# Mutating an antibody Fv against the RimM PRC barrel domain

The target is the PRC barrel domain of ribosome maturation factor RimM from Corynebacterium jeikeium.

Target sequence: DDGFYDHELEGLTAYLLAPGTDLKGDEIQLGDLVGEVVAVEHTPAGQLLVILIDAESQLPTAGKEVLVPFRHQIVPVVDLEEEILVLTPPEGL

Starting Fv, with heavy chain (HC) and light chain (LC) each numbered sequentially: VH: EVQLVQSGAEVKKPGESLKISCKGSGYNFDTSALGWVRQMPGKGLEWMGIILLLKDRIRYSPSFQGQVTISADKSISTAYLQWSSLKASDTAMYYCARYVWILYNPLAIAYWGQGTLVTVSS VL: QSVLTQPPSVSGAPGQRVTISCTGSSSNIGAGFSVHWYQQLPGTAPKLLIYGNDNRASGVPDRFSGSKSGTSASLAITGLQSEDEADYYCQSRDGSLSATVFGGGTKLTVL

Backbone model:
């Protein structure tokens, strides 16, 4: 009940967080497209999202798979109904 | 500033078609989510559906599936709600509304258009 | 029948406190979906009042507050004023319907 199954996260489209203009800073906008979650890896420290970075991305990792820790600070929004998630990318993404 | 400006009031007869519009400005329309909400006279708010513009993904309330069509034209930042054949029971106020994602909280409706009154009578 | 149940009306005297309940189920509020509240003044579009259960939208006075517990949510208004007379709607999402759902609305009258 408190987590997500792998199949719920696989296929979600990942966007960078872009700041919104309202709601005391809690509003966000969807920023640049990052890619798609293609797998979830499990470690003793928790889940890692395997994100295939969009080939046309401005990120240096374009076209490659990267591992993103699935933690609230890094992935503040998951919306299964709209099939998206939002990243506040850690250093090195 | 975020604005949602809807097309003007409509008076129609049963069986006629209708397409009403909602133009968004002050934000990135192409990456947004926009919904439609019906309010029948003297009644509450009813969710009709949502369009996520970035993915061109449309979802309808079960009550409205097959009854209306939601669409958008990104080139003019405009969403549409349309009927192929109006019924008297479609008489209502129709609002477009912009969803926002909230940090650590999922999707909320934060901005509303002024409404479009649709009157369908014989 | 709305998915979320609100009392049809509530009333209070100026300066008093009122609460408006919003009762859901295990497929919406009970599944952990947030509750948002909207104020609709007569003849106007709804306006976001409370988001994410208990956060006030910009410009909303602190006499408005929200809470959520179990399968229900509540909007509290203290220091009631005549301009608070409006319709109030709760809103959440329902996982089994894959839908945005609203309460039926509550008419607040200030006596």
């Amino acid at each position: 009940d408190d987590g997500f199954y792998d199949h719920e996260l696989e296929g979600l489209t990942a966007y960078l967080l872009a700041p919104g203009t309202d709601l005391k800073g809690d509003e966000i906008q969807l920023g640049d497209l990052v890619g798609e979650v293609v797998a979830v890896e499990h470690t003793p420290a928790g889940q890692l999202l395997v994100i295939l970075i969009d080939a046309e991305s401005q990120l240096p990792t374009a076209g490659k798979e990267v591992l993103v820790p699935f933690r609230h600070q890094i992935v503040p929004v998951v919306d299964l109904e709209e099939e998206i998630l939002v990243l506040t990318p850690p250093e090195g993404l | 500033e975020v604005q949602l400006v809807q097309s003007g009031a409509e008076v129609k007869k049963p069986g006629e078609s209708l397409k009403i519009s909602c133009k968004g400005s002050g934000y990135n329309f192409d990456t947004s989510a926009l919904g439609w909400v019906r309010q029948m006279p003297g009644k509450g708010l009813e969710w009709m559906g949502i369009i996520l513009l970035l993915k061109d993904r449309i979802r309808y309330s079960p009550s409205f599936q097959g009854q209306v069509t939601i669409s958008a034209d990104k080139s003019i930042s405009t969403a549409y709600l349309q009927w192929s054949s109006l019924k008297a029971s479609d008489t209502a106020m129709y609002y477009c509304a912009r969803y926002v994602w909230i940090l650590y909280n999922p999707l909320a409706i934060a901005y509303w258009g002024q409404g479009t009154l649709v009157t369908v009578s014989s | 029948q709305s998915v979320l149940t609100q009392p049809p009306s509530v009333s209070g005297a100026p300066g008093q406190r009122v609460t408006i309940s919003c009762t859901g189920s295990s497929s919406n509020i009970g599944a952990g979906f947030s509750v948002h509240w909207y104020q609709q003044l007569p003849g106007t579009a709804p306006k976001l009042l409370i988001y994410g259960n208990d956060n006030r939208a910009s410009g909303v006075p602190d006499r408005f507050s929200g809470s959520k517990s179990g399968t229900s949510a509540s909007l509290a208004i203290t220091g009631l004023q005549s301009e608070d007379e409006a319709d109030y709607y709760c809103q959440s999402r329902d996982g089994s319907l894959s839908a945005t759902v609203f309460g039926g609305g509550t008419k607040l009258t200030v006596l």

Every structure and outcome here is a computed prediction, with no binding measurement behind it.

## HC p.Arg57Asn

How does asparagine fare in place of this CDR-H2 arginine?

Result: The mutant ranks worse than its parent, the starting design. HC Arg57 forms salt bridges with target Glu82 and Glu83 and hydrogen-bonds to the backbone of target Glu81. The mutant cannot be placed reliably, but a short, neutral side chain plausibly suits this acidic patch less well.

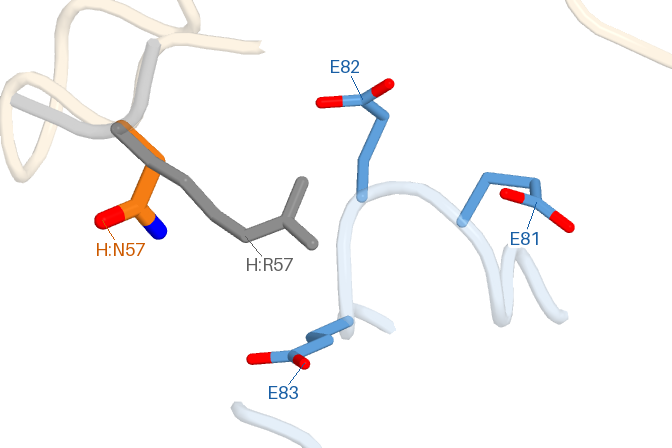
HC p.Arg57Asn overlaid on the parent's pose, with the old side chain gray, the new one orange, and target Glu81, Glu82 and Glu83 blue. In every panel, a dashed line is a polar contact in that particular model; the discussion ignores those that don't recur across predictions.

## HC p.Arg59Tyr

What does a tyrosine do two positions along CDR-H2?

Result: It is predicted to diminish binding sharply. The mutation removes the charge that pairs HC Arg59 with target Glu81 and Glu82, a likely cause of the drop. The modelled complex is too uncertain to show what tyrosine does instead.

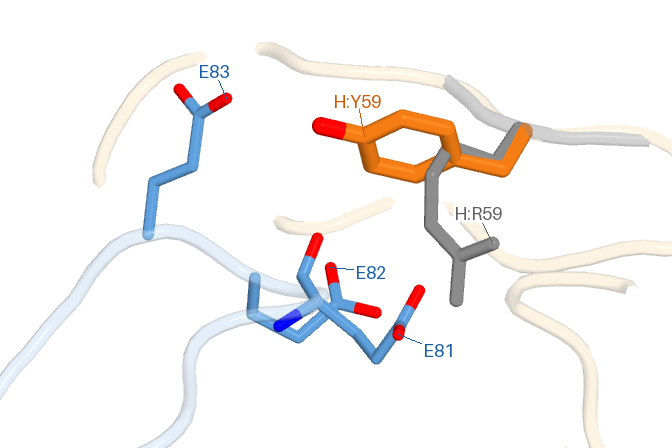
HC p.Arg59Tyr overlaid on the parent's pose, with target Glu81, Glu82 and Glu83.

## HC p.Leu54Phe

What happens when this CDR-H2 leucine becomes aromatic?

Result: The mutant comes out ahead in the prediction and becomes the parent. Leucine rests against target Tyr15 alone, whereas phenylalanine also reaches target Leu30 and Ile84. The larger ring appears to cover this hydrophobic patch more fully. HC Leu52 and Leu107 also gain contact with target Glu82.

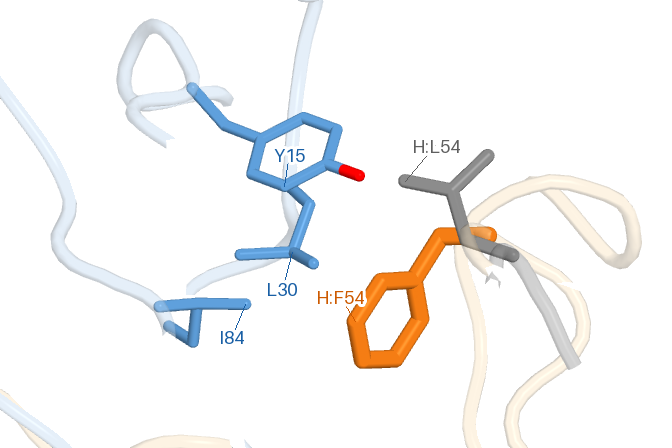
HC p.Leu54Phe with target Tyr15, Leu30 and Ile84.

## LC p.Ser58Gly and LC p.Asp94Gly

What is the effect of placing glycines in CDR-L2 and CDR-L3 together?

Result: A weaker binder is expected, so neither is kept. LC Ser58 hydrogen-bonds to target Asp22, while glycine only grazes target Asp22 and Leu23. LC position 94 hardly meets target Glu81 in either form. HC Thr31 also loses contact with target Leu30. The missing hydrogen bond or added loop flexibility could be responsible, but neither mutation is tested alone.

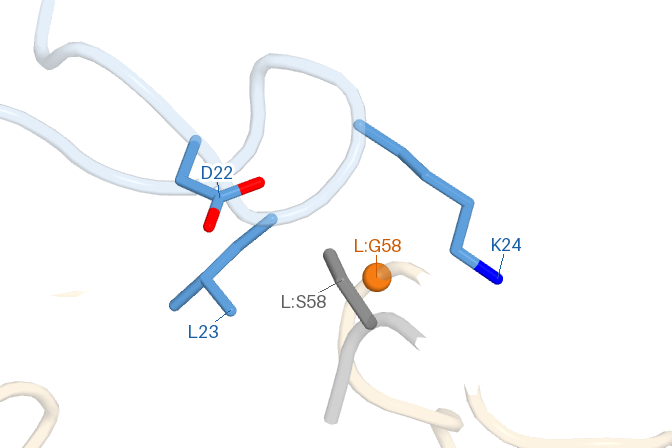
LC p.Ser58Gly with target Asp22, Leu23 and Lys24.

## LC p.Arg93Tyr

How does tyrosine compare with arginine at this CDR-L3 position?

Result: It ranks worse. Tyrosine still lies against target Glu81 but gives up arginine's salt bridges to target Asp79 and Glu82. LC Leu48 and Tyr51 lose contacts with target Leu23 as well. Removing a positive charge here, with nothing to replace it, seems costly.

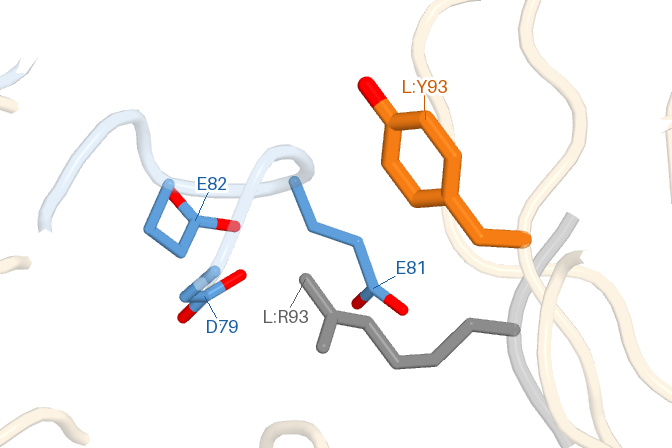
LC p.Arg93Tyr with target Asp79, Glu81 and Glu82.

## HC p.Arg98Thr and LC p.Tyr51Arg

What if CDR-H3 gives up an arginine while the LC framework receives one?

Result: The prediction is about level, and the parent stays. HC Thr98 loses the salt bridge to target Glu27. LC Arg51 forms one with target Asp26, replacing tyrosine's packing and hydrogen bonds with target Leu23 and Asp26. Gains and losses may cancel, or both mutations may matter little.

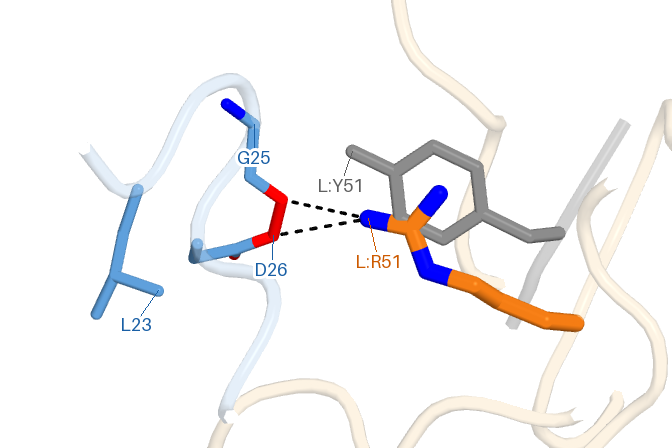
LC p.Tyr51Arg with target Leu23, Gly25 and Asp26.

## HC p.Ile102His

What follows from exchanging this CDR-H3 isoleucine for histidine?

Result: The mutation is predicted to boost binding and is carried forward. Both side chains sit against target Asp26, and polar histidine may be the more suitable neighbor for a carboxylate. The backbones of HC Leu103 and Leu107 gain hydrogen bonds to target Asp26 and Asp79, respectively. Other contacts disappear, including the salt bridge from HC Arg98 to target Glu27, so the explanation is incomplete.

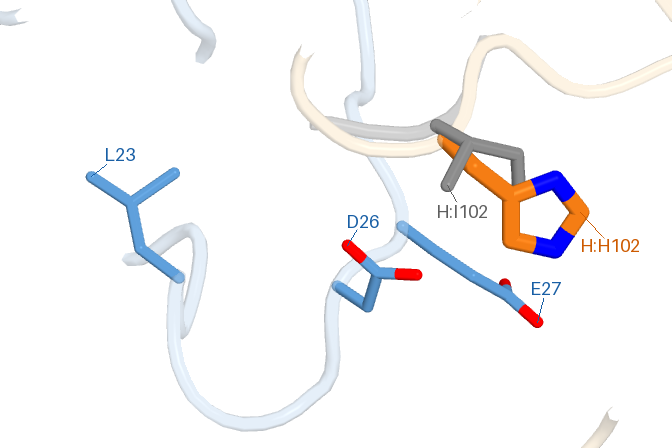
HC p.Ile102His with target Leu23, Asp26 and Glu27.

## HC p.Leu103Tyr and HC p.Tyr111Arg

How does the design respond to a new ring and a new charge in CDR-H3?

Result: It ranks about the same, and neither mutation is kept. HC Tyr103 retains leucine's contact with target Asp26 and extends to target Leu23, Ile28 and Pro76. HC Arg111 trades tyrosine's hydrogen bond and packing with target Glu27 for a salt bridge. Broader contact does not always raise predicted affinity.

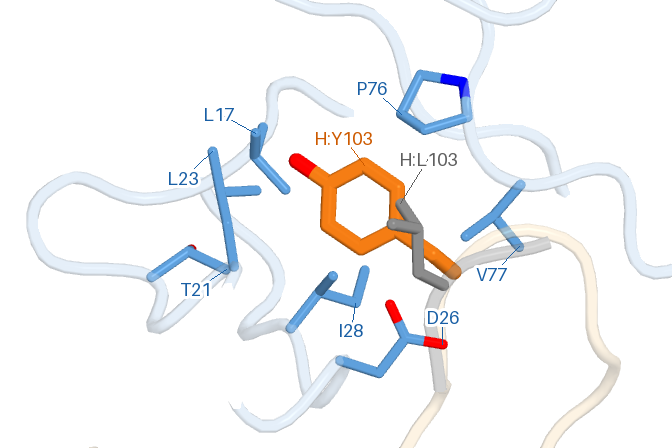
HC p.Leu103Tyr with target residues including Leu23, Asp26, Ile28 and Pro76.

## LC p.Arg93Phe and LC p.Thr100Lys

What do phenylalanine and lysine do together in CDR-L3?

Result: This mutant ranks better and becomes the parent. LC Phe93 stays against target Glu81 but loses arginine's salt bridge to target Glu82. LC Lys100 pairs with both glutamates, where threonine has no lasting contact. Since tyrosine alone at LC position 93 ranks worse, lysine may be supplying the missing charge from a better position, although neither mutation can be credited separately.

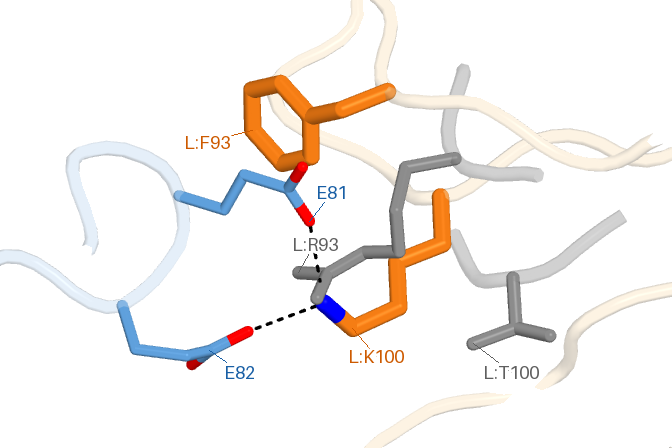
LC p.Arg93Phe and LC p.Thr100Lys with target Glu81 and Glu82.

## LC p.Ser58Arg

What difference does an arginine make at this CDR-L2 position?

Result: Predicted binding is essentially unchanged, and serine stays. In this parent LC Ser58 has no persistent target contact, while arginine reaches target Asp26 and forms a salt bridge. The attraction may only just repay the cost of ordering a long side chain and displacing water.

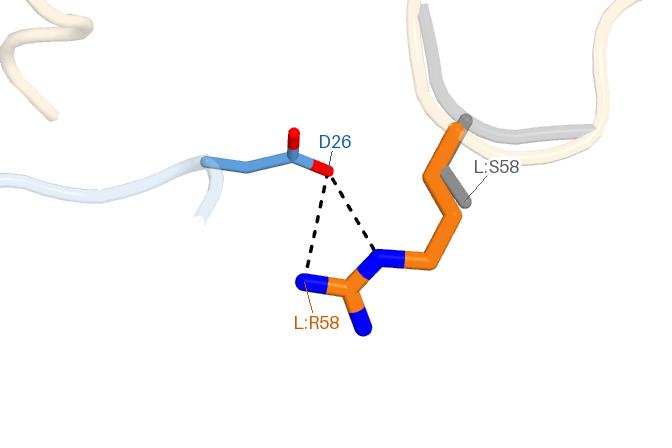
LC p.Ser58Arg with target Asp26.

## HC p.Ile50His

How does histidine fare in place of this CDR-H2 isoleucine?

Result: It comes out behind in the prediction. Isoleucine's packing against target Glu82 gives way to a hydrogen bond with the same residue, and HC Leu103 loses contact with target Pro76. A snug nonpolar fit may be worth more here than a polar bond.

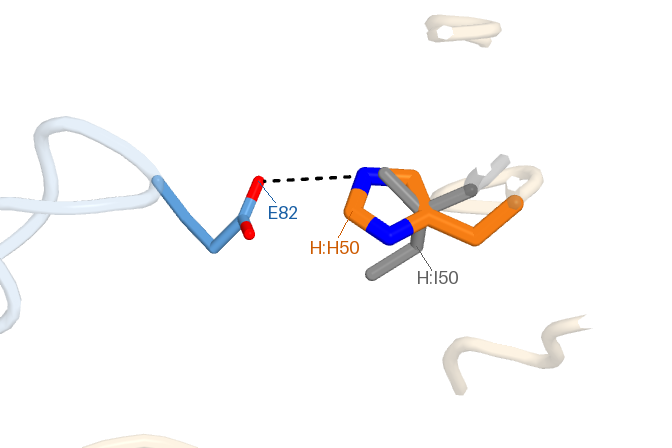
HC p.Ile50His with target Glu82.

## HC p.Arg98Thr and LC p.Phe93Tyr

What happens when threonine in CDR-H3 accompanies tyrosine in CDR-L3?

Result: The mutant is expected to be a weaker binder. HC Thr98 again loses the salt bridge to target Glu27, while LC Tyr93 contacts target Glu81 as phenylalanine does. HC Arg59 loses its hydrogen bond to that glutamate's backbone. Either mutation could be responsible, since the earlier, level outcome with HC Thr98 also involves a second change.

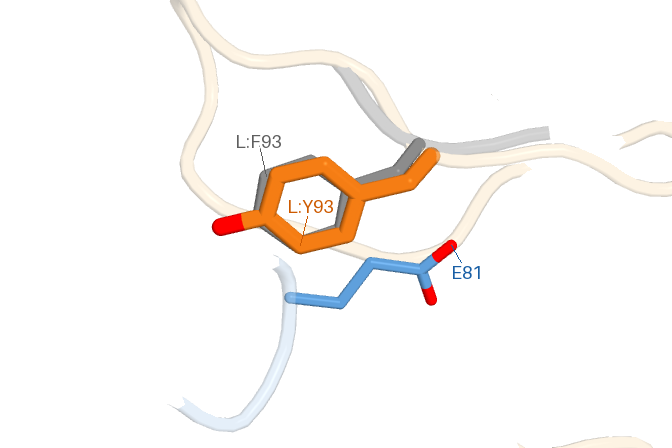
LC p.Phe93Tyr with target Glu81.

## HC p.Arg57Lys

How does lysine compare with arginine at this CDR-H2 position?

Result: The two rank about equally, and arginine stays. HC Arg57 forms salt bridges with target Glu82 and Glu83, whereas lysine merely brushes the latter. Given that asparagine ranks worse in the starting design, positive charge near this patch may matter more than the exact bridges.

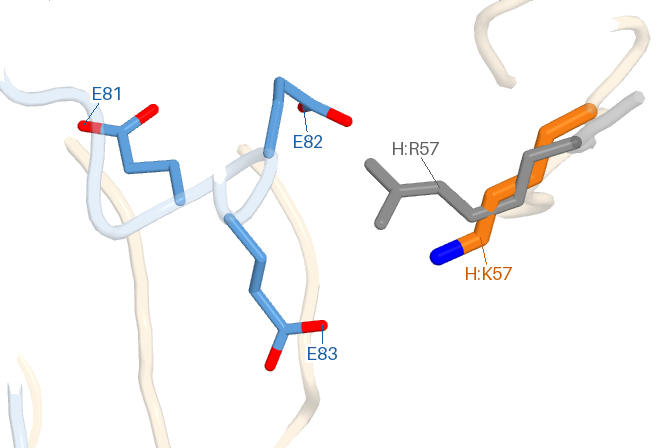
HC p.Arg57Lys with target Glu81, Glu82 and Glu83.

## HC p.Trp101Asp and HC p.Leu103Arg

What if these two hydrophobic CDR-H3 residues become charged?

Result: The mutant falls far behind in the prediction. HC Trp101 nestles among target Ile28, Leu30, Val77 and Ile84, hydrogen-bonds to target Asp79, and pairs backbone to backbone with target Ile28. HC Leu103 touches target Pro76. The mutant has no trustworthy modelled pose. Aspartate probably suits a greasy site bordered by an acid poorly, though the arginine may contribute to the loss.

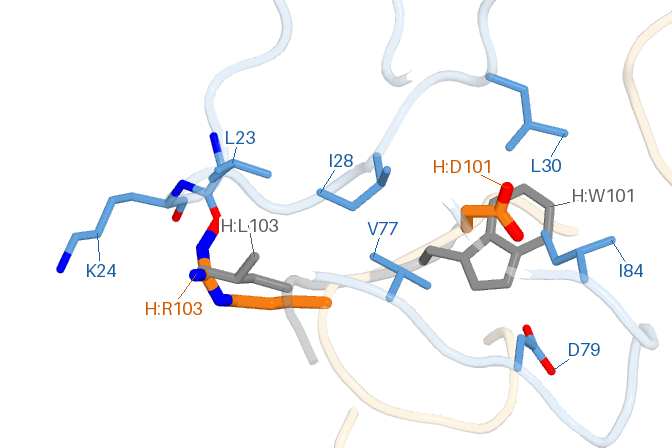
HC p.Trp101Asp and HC p.Leu103Arg with target residues including Ile28, Leu30, Val77, Asp79 and Ile84.

## HC p.Leu103Pro

What does proline do at this point in CDR-H3?

Result: The ranking hardly moves, so leucine remains. Contact shifts from target Pro76 to target Leu23 and Ile28, and HC Tyr104 gains a hydrogen bond to the backbone of target His72. One nonpolar contact apparently substitutes for another.

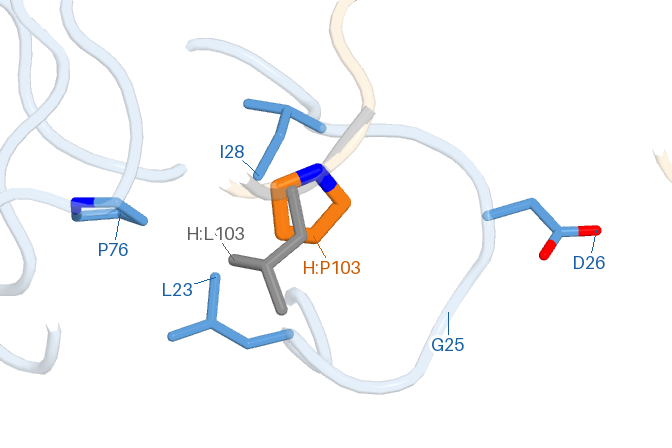
HC p.Leu103Pro with target Leu23, Gly25, Asp26, Ile28 and Pro76.

## LC p.Lys100Arg

What is the effect of swapping this CDR-L3 lysine for arginine?

Result: Similar binding is expected, and lysine is retained. Both side chains form salt bridges with target Glu81 and Glu82, which suggests that either way of presenting the charge will serve.

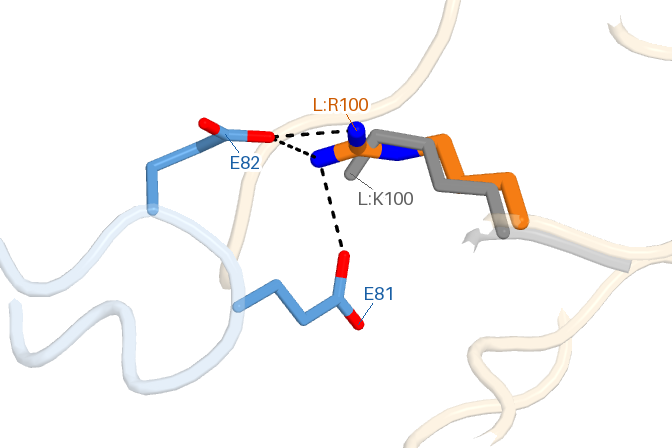
LC p.Lys100Arg with target Glu81 and Glu82.

## HC p.Arg59Tyr in the current parent

How does this CDR-H2 mutation fare now that the parent has changed?

Result: It is again predicted to diminish binding, though less severely. HC Arg59 pairs with target Glu82 and Glu83 and hydrogen-bonds to the backbone of target Glu81; tyrosine holds no stable contact. HC Arg57 also loses its bridge to target Glu83. LC Lys100 may cushion the loss by engaging the same acidic patch.

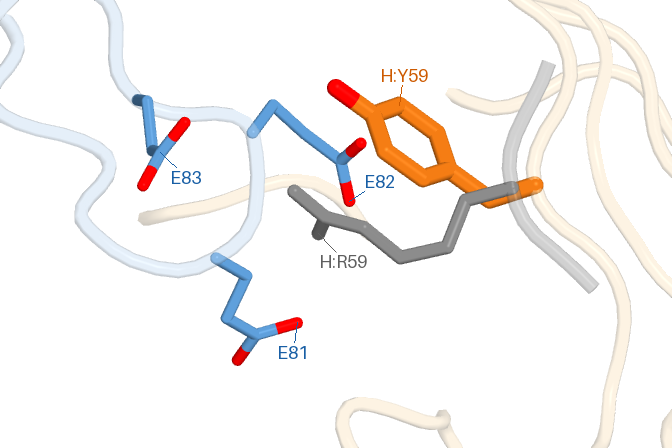
HC p.Arg59Tyr with target Glu81, Glu82 and Glu83.

## HC p.Ile50Arg

What happens with another arginine in CDR-H2?

Result: The mutant ranks worse. Arginine replaces isoleucine's packing against target Glu82 with a salt bridge, but HC Leu52 loses contact with that glutamate and HC Arg57 loses its bridge to target Glu83. As with histidine, a larger polar side chain seems to fit less well than isoleucine.

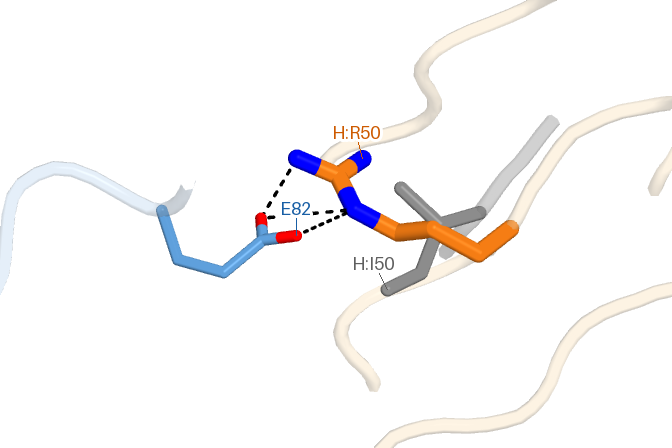
HC p.Ile50Arg with target Glu82.

## The final design

The best design carries HC p.Leu54Phe, HC p.Ile102His, LC p.Arg93Phe and LC p.Thr100Lys. It ranks far better than the start, and its interface is predicted with confidence.

Final sequence: VH: EVQLVQSGAEVKKPGESLKISCKGSGYNFDTSALGWVRQMPGKGLEWMGIILLFKDRIRYSPSFQGQVTISADKSISTAYLQWSSLKASDTAMYYCARYVWHLYNPLAIAYWGQGTLVTVSS VL: QSVLTQPPSVSGAPGQRVTISCTGSSSNIGAGFSVHWYQQLPGTAPKLLIYGNDNRASGVPDRFSGSKSGTSASLAITGLQSEDEADYYCQSFDGSLSAKVFGGGTKLTVL

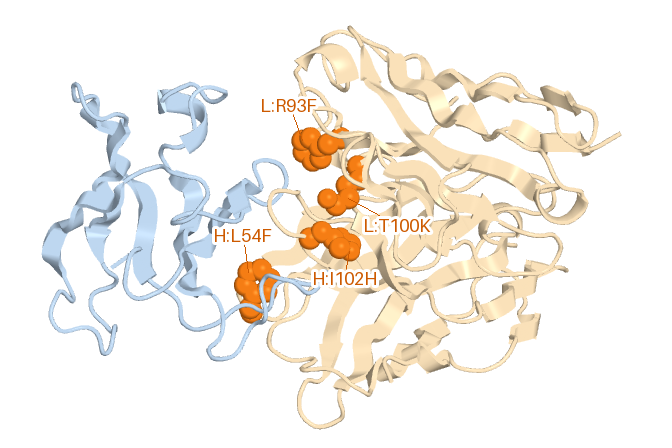
The final complex, with the target pale blue, the binder pale orange and side chains that differ from the start as orange spheres.

## What this target wants from a binder

The predictions favor positive charge facing target Glu81, Glu82 and Glu83: arginine at HC 59, and arginine or lysine at HC 57 and LC 100. Phenylalanine at LC 93 is favored in combination with that LC charge.

They also favor aromatic side chains on the hydrophobic surface around target Leu30 and Ile84, with HC Phe54 reaching target Tyr15 and HC Trp101 reaching target Ile28 and Val77. Histidine is preferred to isoleucine at HC 102, near target Asp26, although it has no steady contact in the final model. HC 103 is more permissive, accepting proline or, alongside HC Arg111, tyrosine.

The predictions argue against neutralizing HC 57 or 59, charging HC 101 and 103 together, placing glycines at both LC 58 and 94, or replacing LC Arg93 with tyrosine alone. Acidic as the target is, an extra salt bridge is no guarantee of better predicted binding: arginine makes little difference at LC 58, and at HC 50 nonpolar isoleucine ranks above both arginine and histidine.